The site on this DUF370 domain-containing protein from Caldicellulosiruptor poses a problem of mixed chemistry. Its strands present leucine, valine and isoleucine side chains, while the surrounding helices mix nonpolar residues with polar and charged ones. A binder must cover the greasy surface without leaving buried polar groups unpaired.

Target sequence: MFAHIGEDYVINSAELLVILSWDSFVRSEDNLKILENLKAQDRIVVINDDIKKSIIILEVDGRMYGIISPVSPGTIAKRLLNFNLYFENYLDQE

Starting 92-residue minibinder: SVEIIALFLKNISPGFVDGVASLYPDITPEELRETVEAVQSGRMSPEEAAEKLEDKLDGLDDKVFFIFYKNPDKYFELRKGDNGYPVLVPLN

Predicted complex (target, then binder):
């Protein structure tokens, strides 16, 4: 299943470990240490510096990646649930 | 919403159930675990289970949201932080 998560970024649910609300994630220093470790390895993407609604943690080939997205966790979940609609719209943009 | 809770129940890693239940005062770990097991074993439809739990998982999609398609419990333990918010604790 795929979901558009802002600008040119699309996630594949097969790679998904967890989606958290950004506002919830940043309330713990332990969570922020995860973010700092990913940043140190160049494995974090910030889609929009001004709008942060979610953090998405993926696992690809044994490596952990993080994406900070301006799209809320609930909206991402709805896009995953309605995959055929969002996938068709994404492809039609070419 | 019922659709989001249904998706959550279908896809939550069993290893995170206790951590998630700790974040929501109106559900016990036993109730959530029994429901997840029923949904994931096919004994209960995700939609029926989501309708039963809708009031107990209020704000799932607005405050704290978990979708698990891989085994996040290989990498993290989920705990309730001292401030009531979720903490992902790396296992190594």
């Amino acid at each position: 299943m795929f979901a558009h998560i802002g600008e040119d970024y699309v996630i594949n649910s097969a790679e998904l470990l967890v989606i958290l609300s950004w506002d919830s994630f940043v309330r713990s220093e332990d969570n922020l240490k995860i973010l700092e470790n990913l940043k140190a390895q160049d494995r974090i993407v910030v889609i929009n510096d001004d709008i942060k609604k979610s953090i998405i943690i993926l696992e690809v080939d044994g490596r952990m990646y993080g994406i900070i997205s301006p799209v809320s966790p609930g909206t991402i979940a709805k896009r995953l649930l309605n995959f055929n609609l969002y996938f068709e719209n994404y492809l039609d943009q070419e | 919403s019922v659709e989001i809770i249904a998706l959550f129940l279908k896809n939550i890693s069993p290893g995170f159930v206790d951590g998630v239940a700790s974040l929501y005062p109106d559900i016990t770990p036993e109730e959530l675990r029994e429901t997840v097991e029923a949904v994931q074993s096919g004994r209960m439809s995700p939609e029926e289970a989501a309708e039963k739990l809708e009031d107990k998982l209020d704000g799932l999609d607005d405050k704290v949201f978990f979708i698990f398609y891989k085994n996040p419990d290989k990498y993290f333990e989920l705990r309730k932080g001292d401030n009531g918010y979720p903490v992902l604790v790396p296992l190594n």

Nothing here is measured in a lab: structures and outcomes alike are computed predictions. Each mutant is built on the best design so far, called the reference, which is initially the starting binder. Substitutions are always in the binder, and target residues are labelled as such.

## Mutant 1: I67A, Y75W

If the binder takes on I67A and Y75W, its engagement with the target will likely be preserved. In the loop, I67 rests against target L16 and A77, whereas alanine only grazes target L17 and V18. W75 keeps the tyrosine's contacts with target L17, E59 and M64 and adds G62, without net benefit. The reference stands.

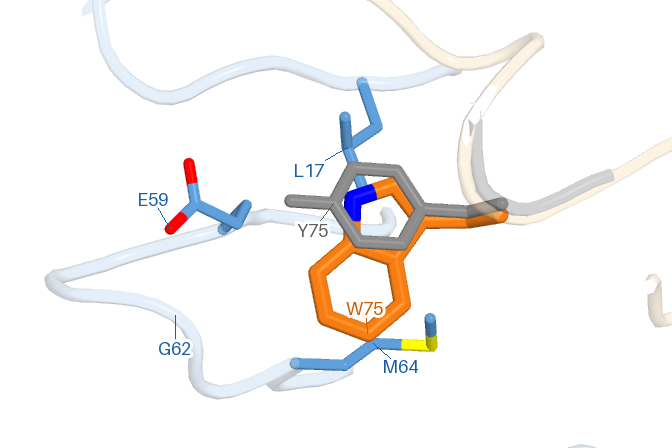
Y75W beside target L17, E59, G62 and M64, with the old side chain gray, the new one orange and target residues blue. Each close-up shows one of several predicted models, with close polar atoms joined by dashes; a bond that most other predictions lack is treated as absent in the text.

## Mutant 2: I67L, P86M

The prediction for I67L with P86M places it far below the reference. P86, in the second strand, normally touches target S24 and hydrogen-bonds through its backbone to target N31. Removing proline's rigidity may disturb this arrangement, but the mutant has no reliable pose and neither substitution is isolated.

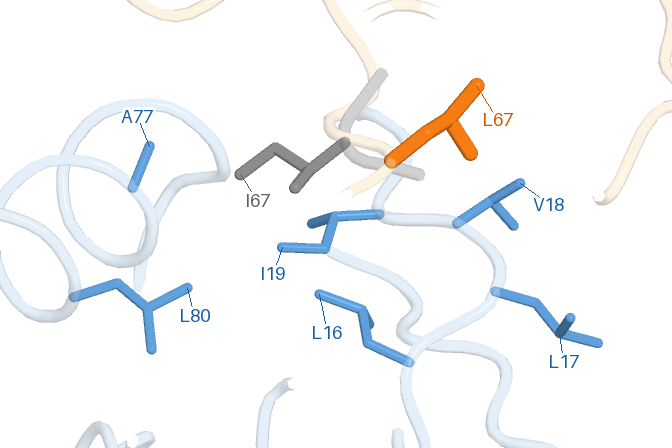
I67L among target L16, L17, V18, I19, A77 and L80.

## Mutant 3: I4W, F76W

Compared with the reference, the binder carrying I4W and F76W shows essentially no change in predicted affinity. In the first helix, W4 keeps target A77 and trades K78 for G74. In the first strand, W76 retains target I34, I57 and M64 and also reaches L17 and V18. This nonpolar patch apparently has room for a larger ring, though binder P86 and P90 lose some packing. Neither substitution is kept.

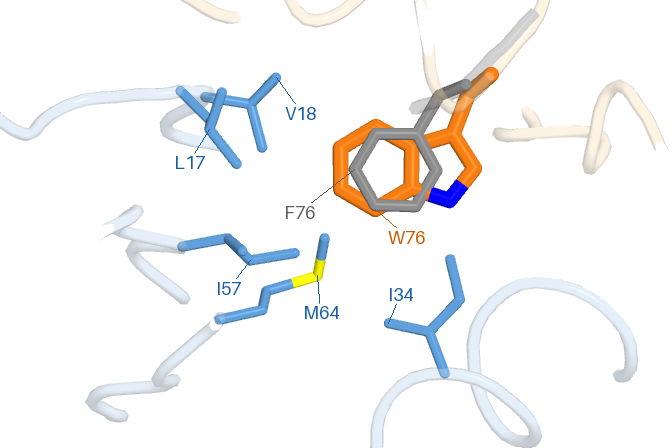
F76W with target L17, V18, I34, I57 and M64.

## Mutant 4: I67V

With I67V alone, the binder is predicted to hold the target about as tightly as the reference. Valine gives up target L16 and A77 and merely brushes L17 and V18, while binder F65 gains contact with target V18. As with alanine, shortening is tolerated, suggesting that the isoleucine contributes little.

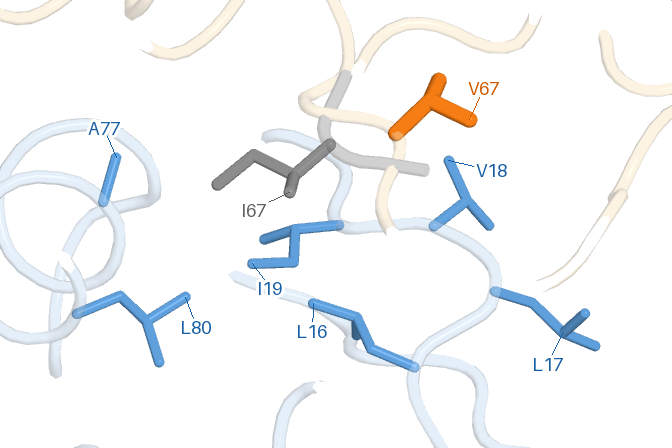
I67V surrounded by target L16, L17, V18, I19, A77 and L80.

## Mutant 5: F68H, F76L

For F68H with F76L, computed binding is on a par with the reference. Loop position 68 moves from target V18 to L16. L76 leaves target I34 and I57 but lies against L17 and M64, so an aromatic ring seems optional here. Binder K70 loses its backbone hydrogen bond to target L16 while F65 gains one to target I19, perhaps in compensation. The reference is unchanged.

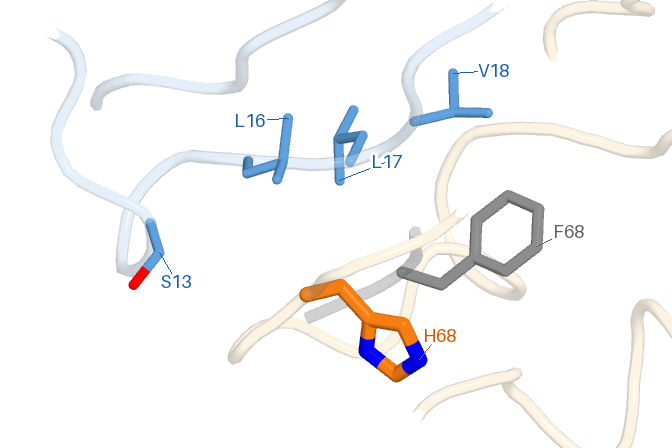
F68H near target S13, L16, L17 and V18.

## Mutant 6: Y69L, P86L

If the binder takes on Y69L and P86L, its engagement will likely be severely impaired. The loop's Y69 ordinarily touches target M1 and S13, with a backbone hydrogen bond to target L16. No dependable pose emerges for the mutant. Replacing P86 again accompanies a large drop, although losing the tyrosine could also be responsible.

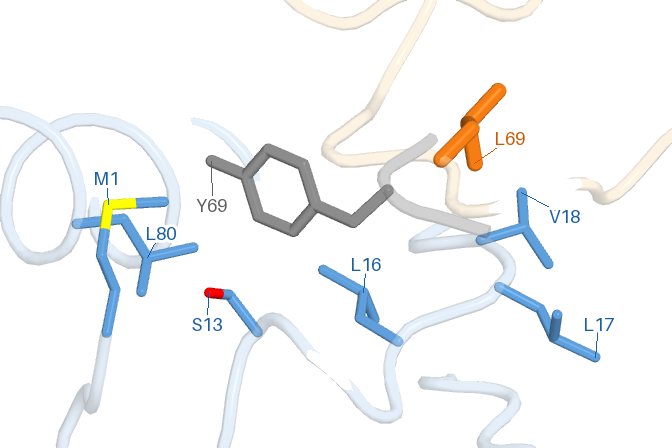
Y69L with target M1, S13, L16, L17, V18 and L80.

## Mutant 7: F16W, Y85E

The prediction puts F16W with Y85E far above the reference. F16, in the second helix, has no steady target contact, but the larger tryptophan reaches target V18. In the second strand, E85 keeps the tyrosine's contacts with target S24 and R27 and adds S28. A carboxylate plausibly suits this arginine and its serine neighbours, though no salt bridge is seen. The credit cannot be divided, and the pair becomes the reference.

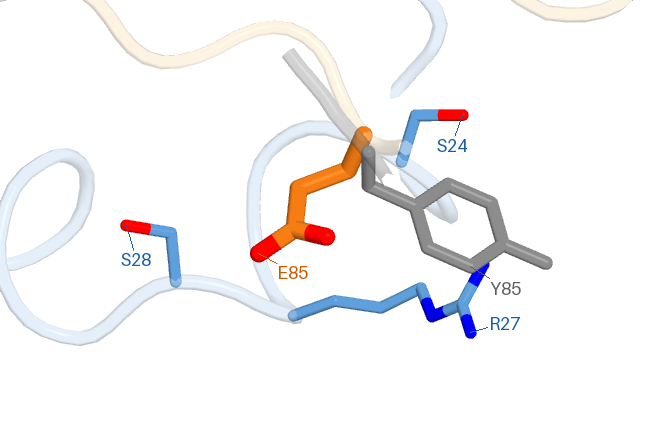
Y85E beside target S24, R27 and S28.

## Mutant 8: K63N, I67M

Relative to the new reference, the binder carrying K63N and I67M shows a gain in predicted affinity. In the loop, K63 makes a backbone hydrogen bond to target S24; N63 instead lies against target L20 and hydrogen-bonds to the backbone of target S21. I67 by now only skims target L17, whereas flexible methionine spreads over target L16, L17 and V18. Either closer fit could explain the gain, and both substitutions are carried forward.

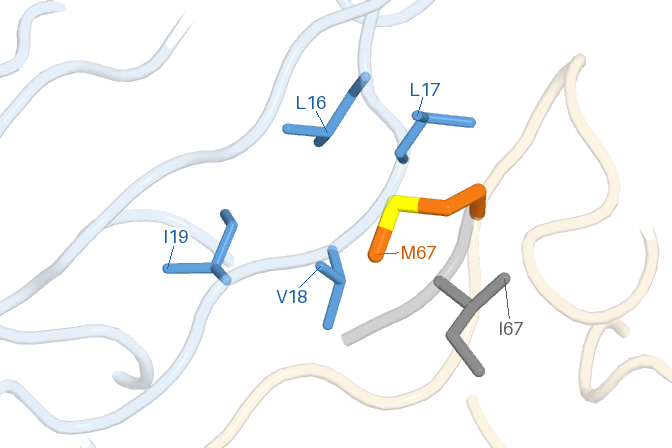
I67M along target L16, L17, V18 and I19.

## Mutant 9: F65I, L88K

Combining F65I and L88K gives a far looser predicted binder than the reference. Loop residue F65 and strand residue L88 both cover target L20, and L88 also touches target I34 and hydrogen-bonds through its backbone to N31. A charge on this greasy surface is a plausible cause, but the pose is uncertain and losing the ring may also matter.

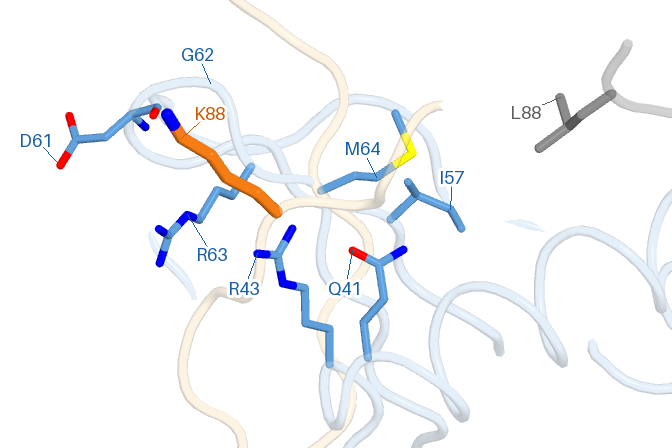
L88K laid onto the earlier design's pose, with target Q41, R43, I57, D61, G62, R63 and M64.

## Mutant 10: F76R

For F76R, computed binding shows a large loss against the reference, with no trustworthy pose. F76 sits against target I34 and M64. Since tryptophan and leucine are tolerated in earlier pairs, the likely problem is charge: arginine's guanidinium group is costly to bury among nonpolar side chains.

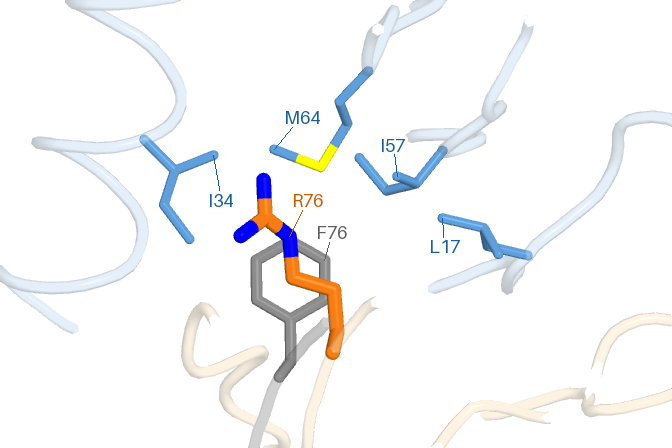
F76R facing target L17, I34, I57 and M64.

## Mutant 11: V64M, P86V

If the binder takes on V64M and P86V, its engagement will likely be greatly weakened. In the loop, V64 nestles against target I19 and P73 and shares a backbone hydrogen bond with I19. Methionine loses that bond and makes only glancing contacts, perhaps because valine better favors an extended backbone. V86 keeps target L20 and N31, but both it and binder E85 lose target S24. Either substitution could account for the drop.

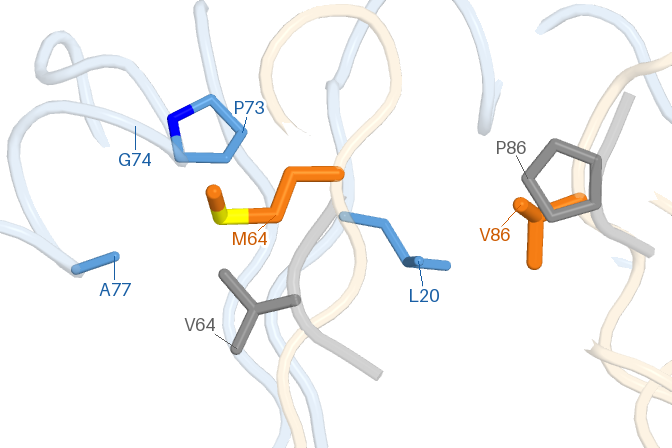
V64M and P86V, with the old binder laid onto the new pose, near target L20, P73, G74 and A77.

## Mutant 12: E85K

The prediction ranks E85K far below the reference. Glutamate contacts target S24, R27 and S28, whereas lysine retains only S24. Repulsion between lysine and target R27 is the natural inference. This single substitution shows that position 85 matters, without establishing how much glutamate improves on the original tyrosine.

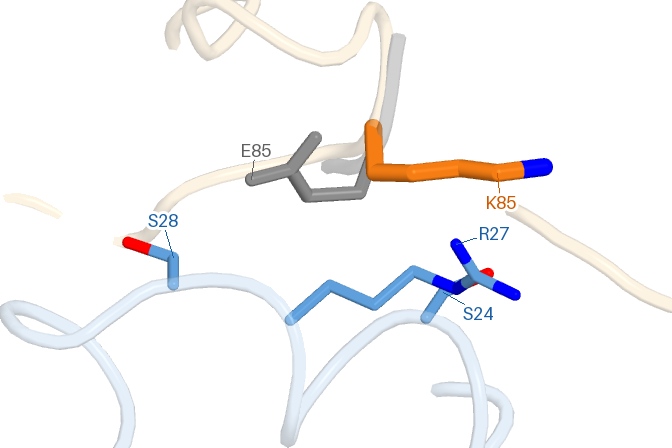
E85K next to target S24, R27 and S28.

## Mutant 13: S1E, L88G

Compared with the reference, the binder carrying S1E and L88G shows a large loss of predicted affinity, and its placement is unresolved. The N-terminal S1 hardly reaches target K78, while L88 covers target L20 and I34. Glycine removes that cover and may loosen the strand, making it the likelier, though unproven, cause.

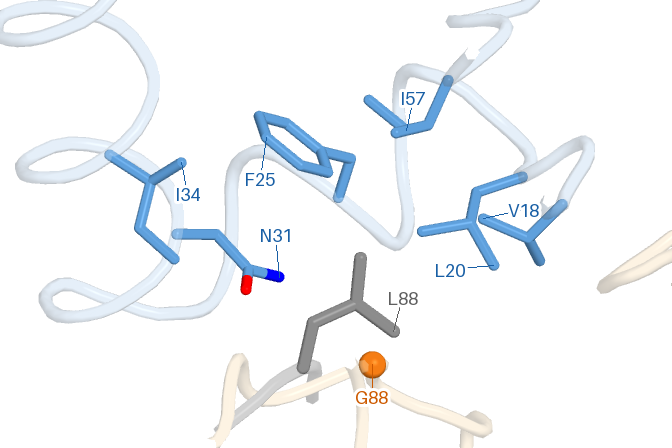
L88G amid target V18, L20, F25, N31, I34 and I57.

## Mutant 14: F65M, Y69M

F65M together with Y69M yields a looser predicted binder than the reference. M65 only brushes target I19, L20 and P73, where phenylalanine sits firmly on L20. M69 keeps target S13 but loses A14. These loop positions may prefer broad, rigid rings, consistent with mutants 6 and 9, though neither is changed alone.

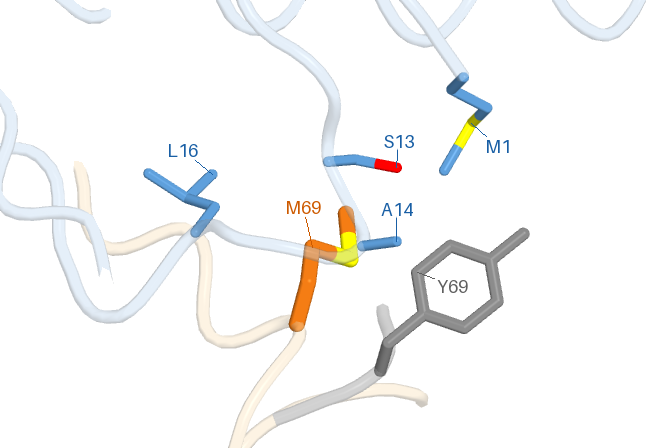
Y69M beside target M1, S13, A14 and L16.

## Mutant 15: K70H, V87I

For K70H with V87I, the computed result is a loss of binding relative to the reference. K70 stretches from the loop across target E15 and L17 to form a salt bridge with target E59. Histidine, shorter and mostly neutral, makes no lasting contact. In the second strand, I87 settles against target S28, which valine only grazes, but this apparently cannot offset the missing lysine.

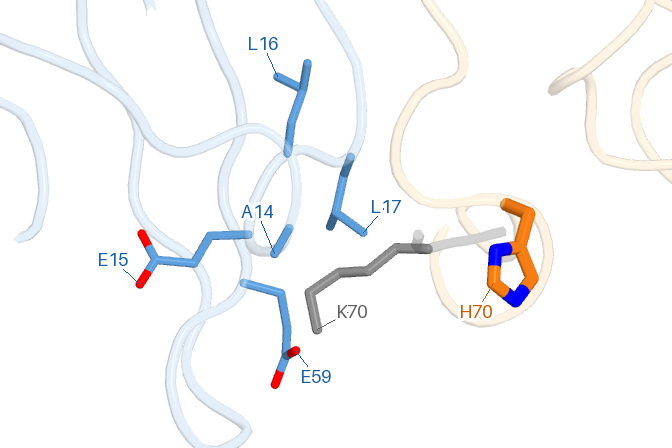
K70H near target A14, E15, L16, L17 and E59.

## Mutant 16: E3F

If the binder takes on E3F, its engagement with the target will likely be enhanced. In the first helix, E3 scarcely touches target L81. Phenylalanine instead packs against target F83, and binder F68 gains contact with target L81. An aromatic ring plausibly suits this nonpolar edge better than a carboxylate. This mutant becomes the reference.

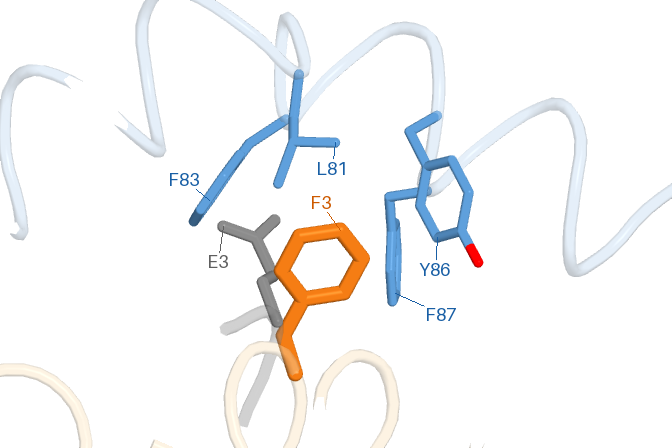
E3F with target L81, F83, Y86 and F87.

## Mutant 17: E47L, E85S

The prediction places E47L with E85S below the reference. Position 47, in the fourth helix, makes no steady target contact as either residue. S85 keeps target S24 but loses R27 and S28. Serine's short, neutral side chain probably explains the decline, though an indirect effect of L47 remains possible.

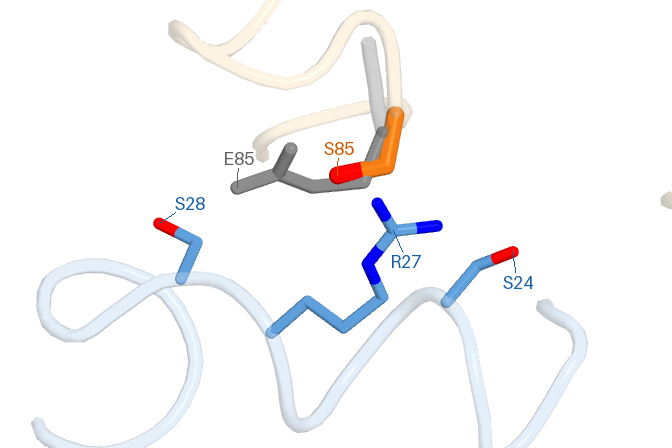
E85S beside target S24, R27 and S28.

## What the predictions favor

The best design overall is mutant 16, carrying E3F, F16W, K63N, I67M and Y85E. It is predicted to bind far better than the start, with a confidently modelled interface.

Final sequence: SVFIIALFLKNISPGWVDGVASLYPDITPEELRETVEAVQSGRMSPEEAAEKLEDKLDGLDDNVFFMFYKNPDKYFELRKGDNGEPVLVPLN

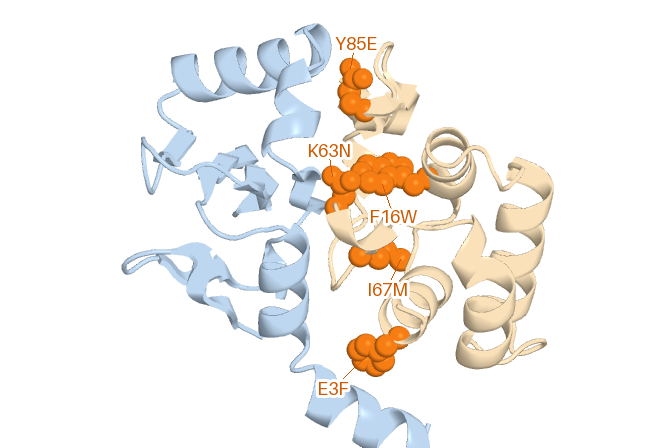
The final complex, with the target pale blue, the binder pale orange and side chains that differ from the start as orange spheres.

The predictions favor nonpolar cover over the target's strands and neighbouring helices: binder W16 on target V18, F65 and L88 on target L20, and an aromatic or leucine at 76 against target M64. At the edge, they favor binder F3 against target F83. Position 67 is more forgiving, and M67 makes no firm contact in the final model.

Around this core, they favor binder E85 beside target R27, K70 paired with target E59, and Y69 against target S13 and A14. Hydrogen bonds link binder N63 to the backbone of target S21, the V64 backbone to target I19, and the P86 and L88 backbones to target N31.

The clearest things to avoid are positive charges at binder positions 76 and 85. Replacing V64, F65, Y69, K70, P86 or L88 also accompanies weaker predicted binding every time, although that evidence comes entirely from paired substitutions.